The target is a bacterial Clp ATPase C-terminal domain-containing protein.

Target sequence: MLKEQLREIGKIQVSMLAKRLEDKNMDLALSDAALDFLAEVGYDPVYGARPLKRAIQKELETKIAKAILRGEFHNGDTIFVDVELERLSFKKAG

Starting nanobody, numbered sequentially along its chain: QVQLQQSGGGLVQAGGSLRLSCAASGRTFDDYGMGWFRQAPGKEREFVGGIRAASKRTTYADSVRGRFTISRDDAKATVYLQMNSLKPEDTAVYYCATRPIVREGPYGSQYDIWGQGTQVTVSS

This is the structural model for those sequences.
Amino acid sequence: MLKEQLREIGKIQVSMLAKRLEDKNMDLALSDAALDFLAEVGYDPVYGARPLKRAIQKELETKIAKAILRGEFHNGDTIFVDVELERLSFKKAG
Amino acid sequence: QVQLQQSGGGLVQAGGSLRLSCAASGRTFDDYGMGWFRQAPGKEREFVGGIRAASKRTTYADSVRGRFTISRDDAKATVYLQMNSLKPEDTAVYYCATRPIVREGPYGSQYDIWGQGTQVTVSS
């Protein structure tokens, strides 16, 4: 199905981000809802999944980088990405 | 889906060495870190050490630090546990397990696919 293909492509892109976070000694956790959210904002009826990489950069990478810069996450933390109030949320996983 | 095949193990005298192997089959070995665990009879399973997928950073339990070394061979999709200076207290069934680079949810185990286990027995 197209939705499952978008989810799989999204997983690959999120894994690339997670690999970079390993260099900072941080881990990434992602809910199914957050993966679905990224697939939906990254899908275009005309261009398909082509915008997905840019959507992940905008909705995930940039926001995580800003949160780290603001001191919300530190060395050793797991960043949990979920959906709250129709927006991505970023919290420390326990 | 990834499957893990463990090999190595056996009987060794105290002070000896042994190398365990954990070979992965499946699509993307480099998307997984690996952990080693052990369980002695009548005891809870305990973490022995692990290696990260991309950074290759290793971590070790205090009880094995300096004696055990974890390495990986991405070409063979295999992770190794080199065990030196073995003690009778190291006797256990050893398991390898995959550590997904992206964890599902905040509450699940960080390790999801487990090998079948390999017996290591260290005699006096």

Every structure and effect described here is computed rather than measured, resting on a model's assessment of the predicted interface.

The first mutant of the nanobody carries lysine in place of Asp30, leucine in place of Ala53, glycine in place of Ser55 and threonine in place of Arg103. Predicted binding is greatly reduced relative to the starting design, which remains the parent. The mutant cannot be placed reliably on the target, so only the old contacts offer clues. Asp30 forms a salt bridge with target Lys19, which a lysine would probably repel, while glycine removes the side chain that rests against target Glu22.

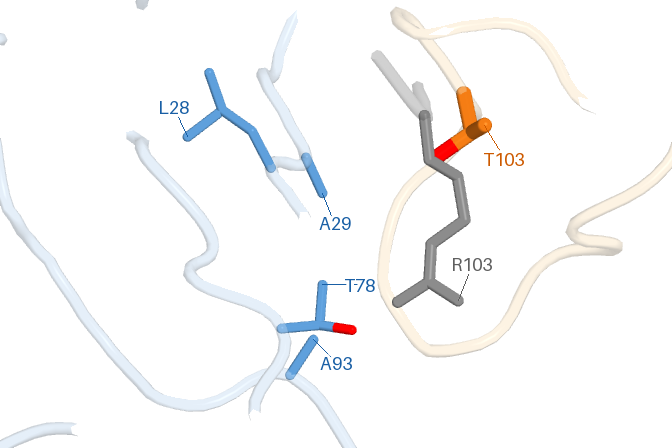
Threonine (orange) in place of Arg103 (gray), overlaid on the parent's pose, with target Leu28, Ala29 and Thr78 in blue. In every panel, a dashed line is a polar contact in that particular model; a bond that most other predictions lack is treated as absent in the text.

Glutamate in place of both Arg52 and Ser55, with methionine in place of both Ile101 and Arg103, is predicted to be very harmful. No dependable complex emerges. In the parent, Arg52 pairs with target Asp27, and both it and Ser55 lie against target Glu22. Adding acids to this already acidic patch is a plausible cause, although the methionines may contribute.

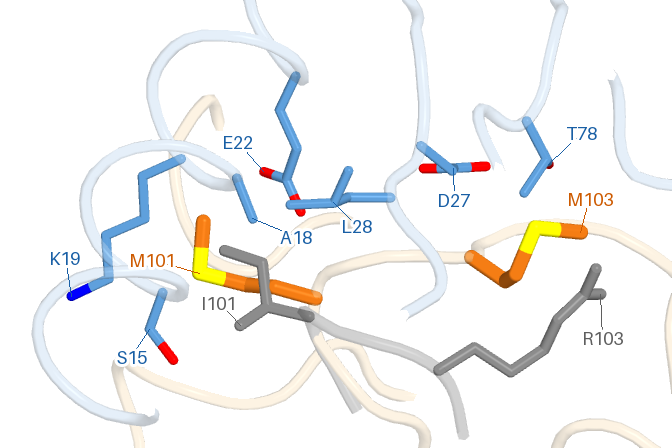
Methionines in place of Ile101 and Arg103, overlaid on the parent's pose near target Ser15, Ala18, Lys19 and Leu28.

With arginine in place of Ser55 and lysine in place of Arg57, predicted binding is reduced. Arg55 gains a salt bridge to target Asp23 but gives up the serine's packing and backbone hydrogen bond with target Glu22. Lys57 loses the arginine's contact with target Asn25. The new charge pair apparently does not repay these losses.

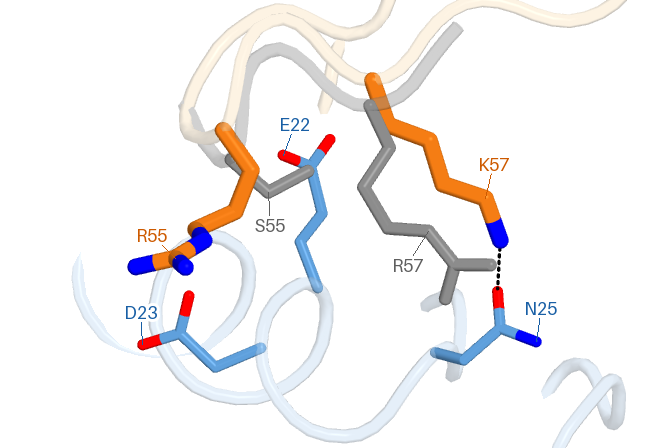
Arginine in place of Ser55 and lysine in place of Arg57, beside target Glu22, Asp23 and Asn25.

Next come valine in place of Ile101 and glutamate in place of Tyr107. Predicted binding is improved, and this mutant becomes the parent. Isoleucine touches Ser15, Ala18, Lys19 and Glu22 on a target helix, whereas valine keeps only Ser15 and Ala18. New hydrogen bonds appear elsewhere, joining binder Asp30, Arg52 and Ala53 to target Lys19, Asn25 and Glu22, respectively. The smaller side chain may let the neighboring loops settle closer. Position 107 makes no lasting contact before or after, but a contribution from it cannot be excluded.

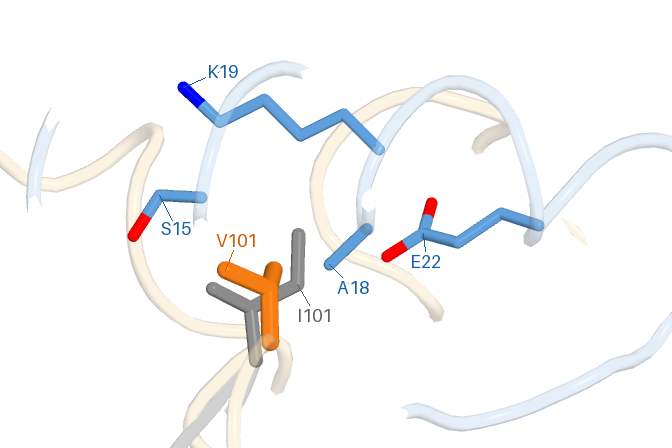
Valine in place of Ile101, with target Ser15, Ala18, Lys19 and Glu22.

Serine in place of Ala54, together with tyrosine in place of Gly105, reduces predicted binding. The serine preserves alanine's contacts with target Lys19 and Glu22. The tyrosine only grazes target Ala29, Leu30 and Asp32, and the glycine's main-chain hydrogen bond to Leu30 disappears. Losing that link to a target strand may account for the decline.

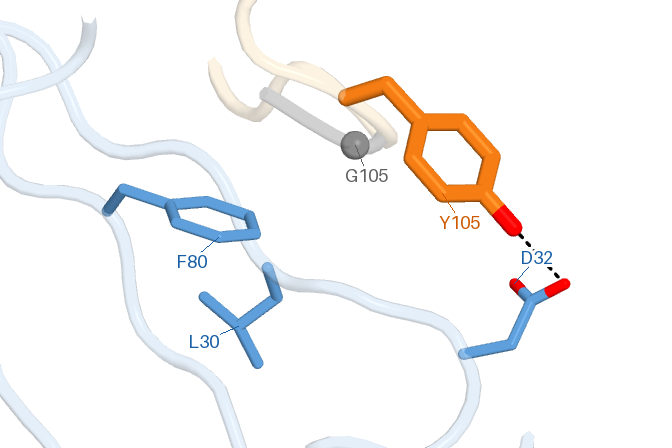
Tyrosine in place of Gly105, with target Leu30, Asp32 and Phe80.

When tyrosine in place of Gly105 is paired instead with glutamate in place of Ser109, predicted binding is essentially unchanged, and the parent is retained. Here the tyrosine keeps the main-chain bond to target Leu30 and spreads over target Ala29, Leu30, Ser31, Phe80 and Asp82. Binder Pro106, however, loses its contact with Phe80, so one packing interaction may simply replace another. Neither residue at position 109 engages the target steadily.

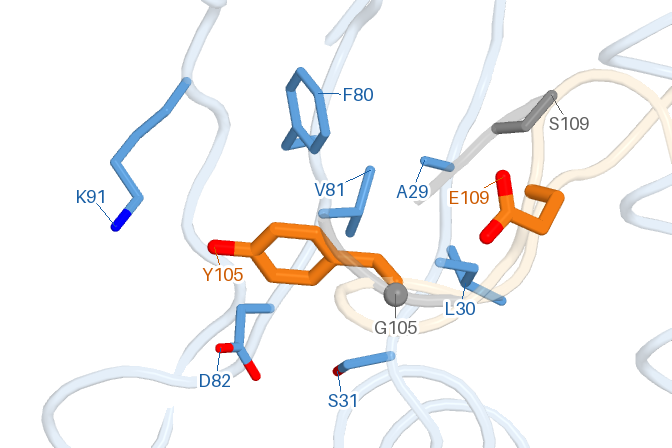
Tyrosine in place of Gly105 and glutamate in place of Ser109, with target Ala29, Leu30, Ser31, Phe80 and Asp82.

A mutant with serine in place of Asp30 and tyrosine in place of Arg57 shows reduced predicted binding. Asp30 holds target Lys19 through a salt bridge and a backbone hydrogen bond, while the neutral serine hardly reaches it. Tyr57 likewise only brushes target Asn25, against which the arginine rests. Either loss could matter.

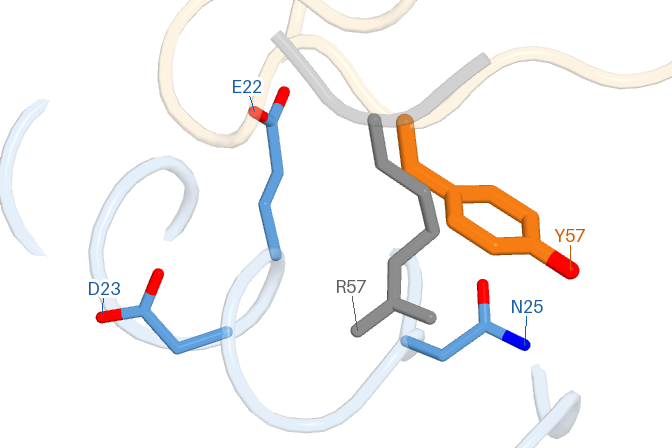
Tyrosine in place of Arg57, near target Glu22, Asp23 and Asn25.

Combining tyrosine in place of Arg52, valine in place of Ala54, phenylalanine in place of Arg57 and asparagine in place of Pro106 is predicted to be severely harmful. The model finds no convincing arrangement for the pair. Tyrosine cannot reproduce the salt bridge from Arg52 to target Asp27, and the other mutations alter residues that touch target Lys19, Asn25 and Phe80, so the damage may be shared.

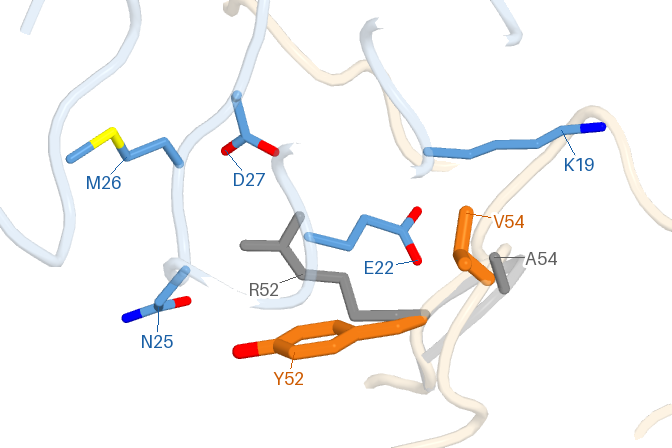
Tyrosine in place of Arg52 and valine in place of Ala54, overlaid on the parent's pose near target Lys19, Glu22, Asn25 and Asp27.

Another mutant has glycine in place of Ala53, lysine in place of Ser55, tyrosine in place of Val101 and asparagine in place of Gly105. Predicted binding falls sharply, and the binder's position becomes uncertain. Val101 sits against target Ser15 and Ala18, where an aromatic ring may be too bulky. The mutations at 53 and 55 could also disturb the hydrogen bonds around target Glu22.

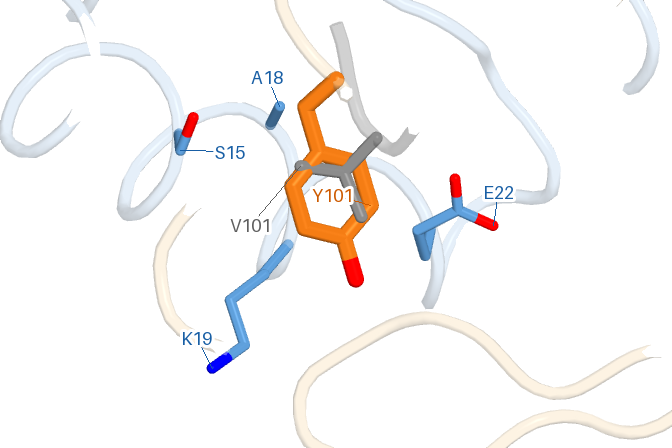
Tyrosine in place of Val101, with target Ser15, Ala18, Lys19 and Glu22.

Threonine in place of Arg103 and leucine in place of Gly105 are together predicted to be harmful. Threonine retains the main-chain hydrogen bonds to target Leu28 and Leu30, which need no particular side chain, but loses the packing against target Ala29. Leucine makes only glancing contact and lacks the glycine's bond to Leu30. A salt bridge between binder Glu104 and target Lys11 also goes, suggesting that this stretch of CDR3 has loosened.

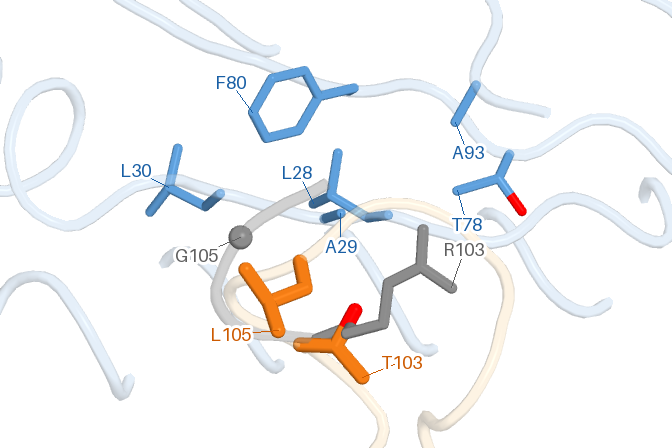
Threonine in place of Arg103 and leucine in place of Gly105, with target Leu28, Ala29, Leu30 and Phe80.

With serine in place of Ala54, asparagine in place of Ser55, proline in place of Arg57 and lysine in place of Arg103, predicted binding is greatly reduced. There is no trustworthy structure to inspect. The parent's CDR2 uses its backbone to bond with target Glu22, and a conformationally restricted proline might distort that loop, but its effect is not separated from the others.

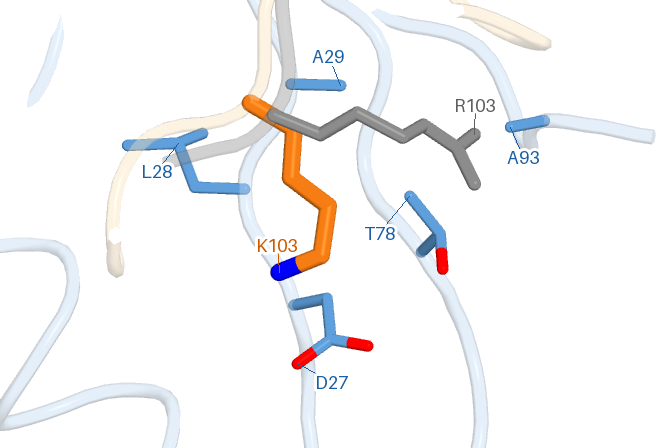
Lysine in place of Arg103, near target Asp27, Leu28, Ala29 and Thr78.

Serine in place of Asp31, lysine in place of Arg52, glutamine in place of Arg57 and asparagine in place of Arg99 produce a large drop in predicted binding, with no well-defined complex. In the parent, Asp31 pairs with target Lys19, while Arg52 and Arg99 both pair with target Asp27. Neutralizing positions 31 and 99 probably weakens this charge complementarity. Lysine at 52 keeps the charge but lacks arginine's broad, flat hydrogen-bonding group.

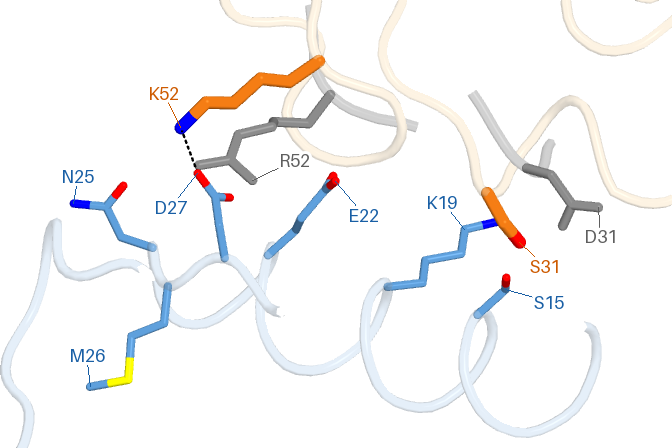
Lysine in place of Arg52 and serine in place of Asp31, with target Lys19, Glu22, Asn25 and Asp27.

Asparagine in place of Arg52 with aspartate in place of Ala54 is predicted to be highly harmful. The docking is unresolved, but the old contacts suggest possible causes. Asparagine is short and uncharged, a poor substitute in the salt bridge to target Asp27, and aspartate would bring a negative charge next to target Glu22.

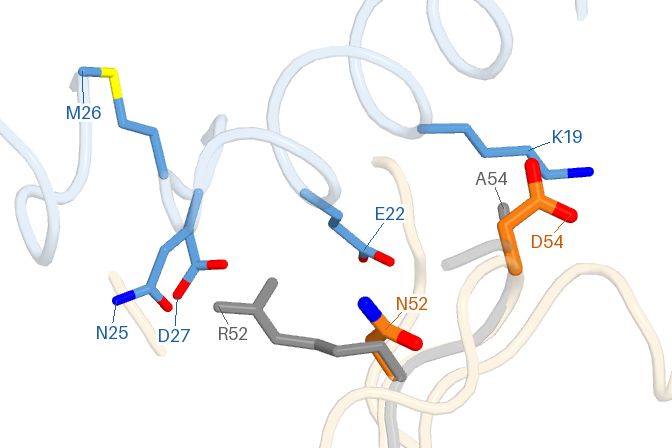
Asparagine in place of Arg52 and aspartate in place of Ala54, with target Lys19, Glu22, Asn25 and Asp27.

The next mutant puts tryptophan in place of both Ala54 and Arg103, phenylalanine in place of Arg99 and leucine in place of Glu104. Predicted binding is much reduced, and no reliable orientation is found. The mutations remove the charges that link Arg99 to target Asp27 and Glu104 to target Lys11. A tryptophan at 54 may also crowd the target helix where alanine fits against Lys19.

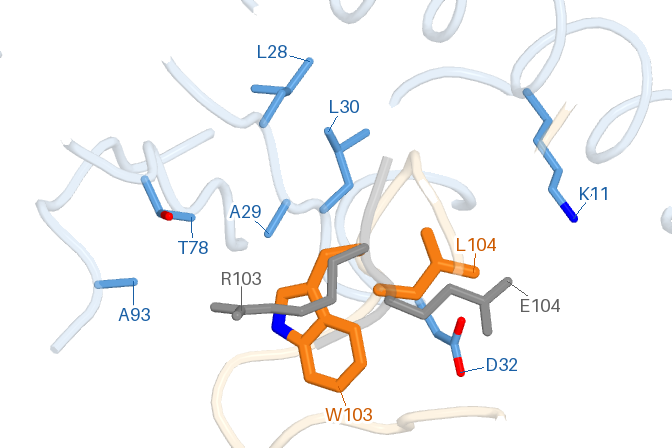
Tryptophan in place of Arg103 and leucine in place of Glu104, with target Lys11, Ala29, Asp32 and Thr78.

Leucine in place of Ala53 and lysine in place of Arg103 lower predicted binding steeply, leaving the geometry of the complex in doubt. Ala53 makes a backbone hydrogen bond to target Glu22, and so close an approach may leave little room for leucine. Lysine might also cover target Ala29 less well than arginine does. Neither mutation is tested alone.

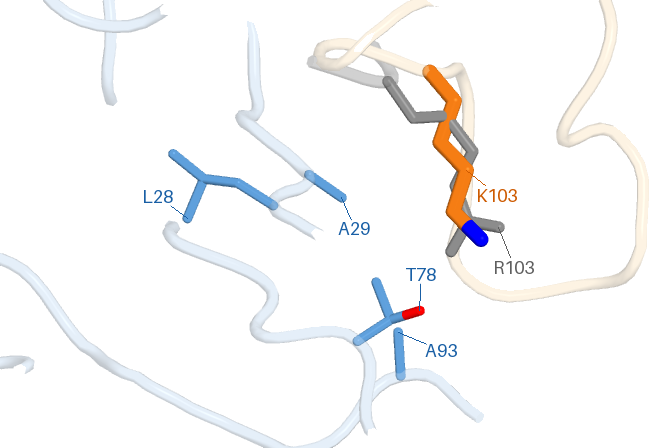
Lysine in place of Arg103, overlaid on the parent's pose beside target Leu28, Ala29 and Thr78.

Serine in place of Asp30, leucine in place of Ala53, aspartate in place of Val101 and arginine in place of Glu104 are jointly predicted to be very harmful. The model cannot settle on a placement. The parent's salt bridges from Asp30 to target Lys19 and from Glu104 to target Lys11 are no longer possible, and burying a carboxylate against target Ala18 would probably be costly.

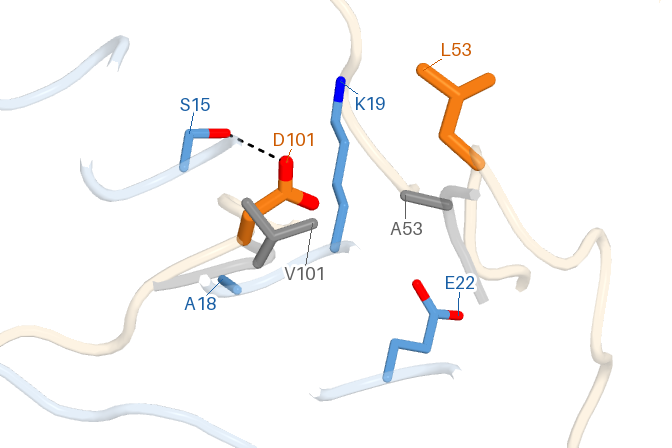
Aspartate in place of Val101 and leucine in place of Ala53, with target Ser15, Ala18, Lys19 and Glu22.

With tyrosine in place of both Asp30 and Ser55, lysine in place of Arg52 and glutamate in place of Arg103, predicted binding is greatly reduced. No credible complex is obtained. The replaced residues contact target Lys19, Glu22, Asn25, Asp27 and Ala29, so the mutant probably disturbs the hold on helix and strand at once.

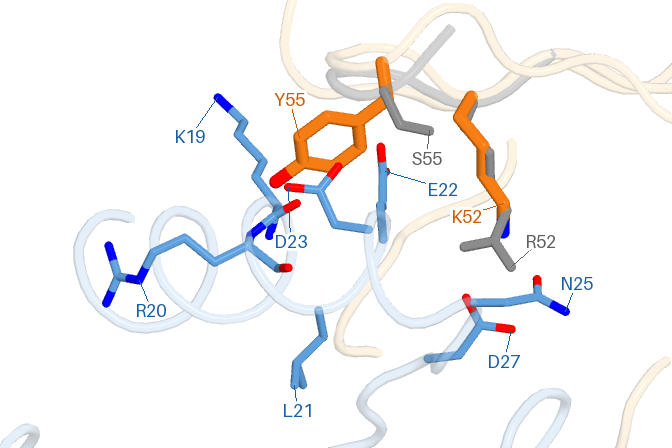
Lysine in place of Arg52 and tyrosine in place of Ser55, overlaid on the parent's pose near target Glu22, Asp23, Asn25 and Asp27.

Another combination has lysine in place of Arg57, tryptophan in place of Arg103, arginine in place of Glu104 and tyrosine in place of Gly105. Predicted binding is improved, and all four mutations pass into the new parent. Trp103 keeps the main-chain bonds to target Leu28 and Leu30 and extends its packing from target Ala29 to Thr78. Glu104 pairs with target Lys11 but lies near the like-charged target Asp32; Arg104 forms a salt bridge with Asp32 instead.

Tyr105 lies against target Ala29 and Phe80, keeping the main-chain bond to Leu30 and adding one to Ser31. Lys57 exchanges contact with target Asn25 for a hydrogen bond to the backbone of target Asp23. Meanwhile, binder Pro106 leaves Phe80, and binder Glu107 comes against Asp32 despite their shared charge. Broader coverage of the strands and the new charge pair plausibly outweigh these costs, though no single mutation can take the credit.

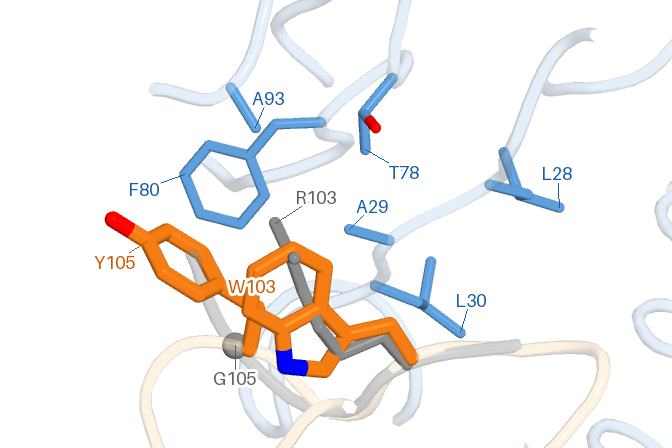
Tryptophan in place of Arg103 and tyrosine in place of Gly105, with target Leu28, Ala29, Leu30, Thr78 and Phe80.

Arginine in place of Lys57 and glycine in place of Tyr105, both returns to the starting residues, are predicted to be very harmful, and the parent stands. The mutant has no dependable placement. Glycine removes the ring that covers target Ala29 and Phe80, and arginine may not reproduce the lysine's bond to target Asp23. At least one of Lys57 and Tyr105 therefore seems necessary alongside Trp103 and Arg104, even though the earlier mutants containing them bring no gain.

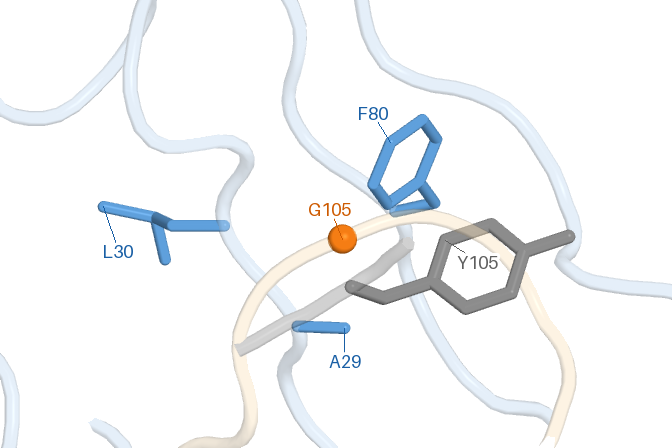
Glycine in place of Tyr105, with target Ala29, Leu30 and Phe80.

The best design overall carries Lys57, Val101, Trp103, Arg104, Tyr105 and Glu107. Its predicted binding is greatly improved over the start, and its interface is modelled with confidence.

Final sequence: QVQLQQSGGGLVQAGGSLRLSCAASGRTFDDYGMGWFRQAPGKEREFVGGIRAASKKTTYADSVRGRFTISRDDAKATVYLQMNSLKPEDTAVYYCATRPVVWRYPEGSQYDIWGQGTQVTVSS

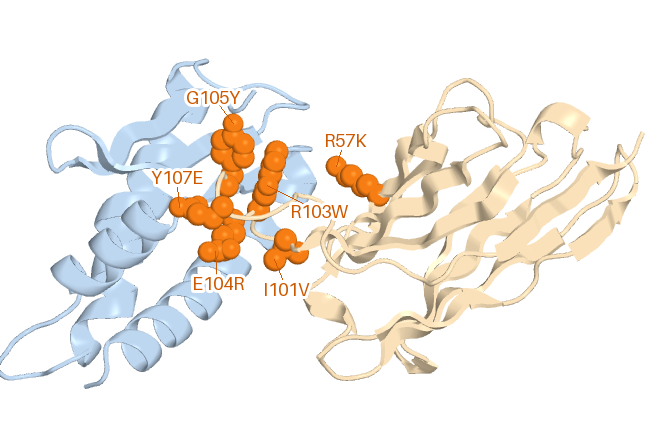
The whole final complex, with the target pale blue, the binder pale orange and the side chains that differ from the start as orange spheres.

Against this target, the predictions favor a binder that matches the charges along the helix and pairs its CDR3 backbone with the adjoining strand. Acidic residues at binder positions 30 and 31 suit target Lys19, and arginines at 52 and 99 suit target Asp27. Small residues at 53 to 55 appear to let the backbone approach target Glu22, while valines at 101 and 102 fit the helix around target Val14, Ser15 and Ala18. Along the strands, the favored arrangement is aromatic side chains at 103 and 105, covering target Ala29, Thr78 and Phe80, with arginine at 104 facing target Asp32. These are supported as a set, together with lysine at 57, since each also occurs in mutants with reduced predicted binding.

The predictions disfavor removing the charged partners of target Lys19 and Asp27, placing acids or bulky groups beside target Glu22, putting a ring or a charge at binder position 101, and losing the main-chain pairing with target Leu30. Because every mutant combines mutations, these preferences are firmer for groups of positions than for any one residue.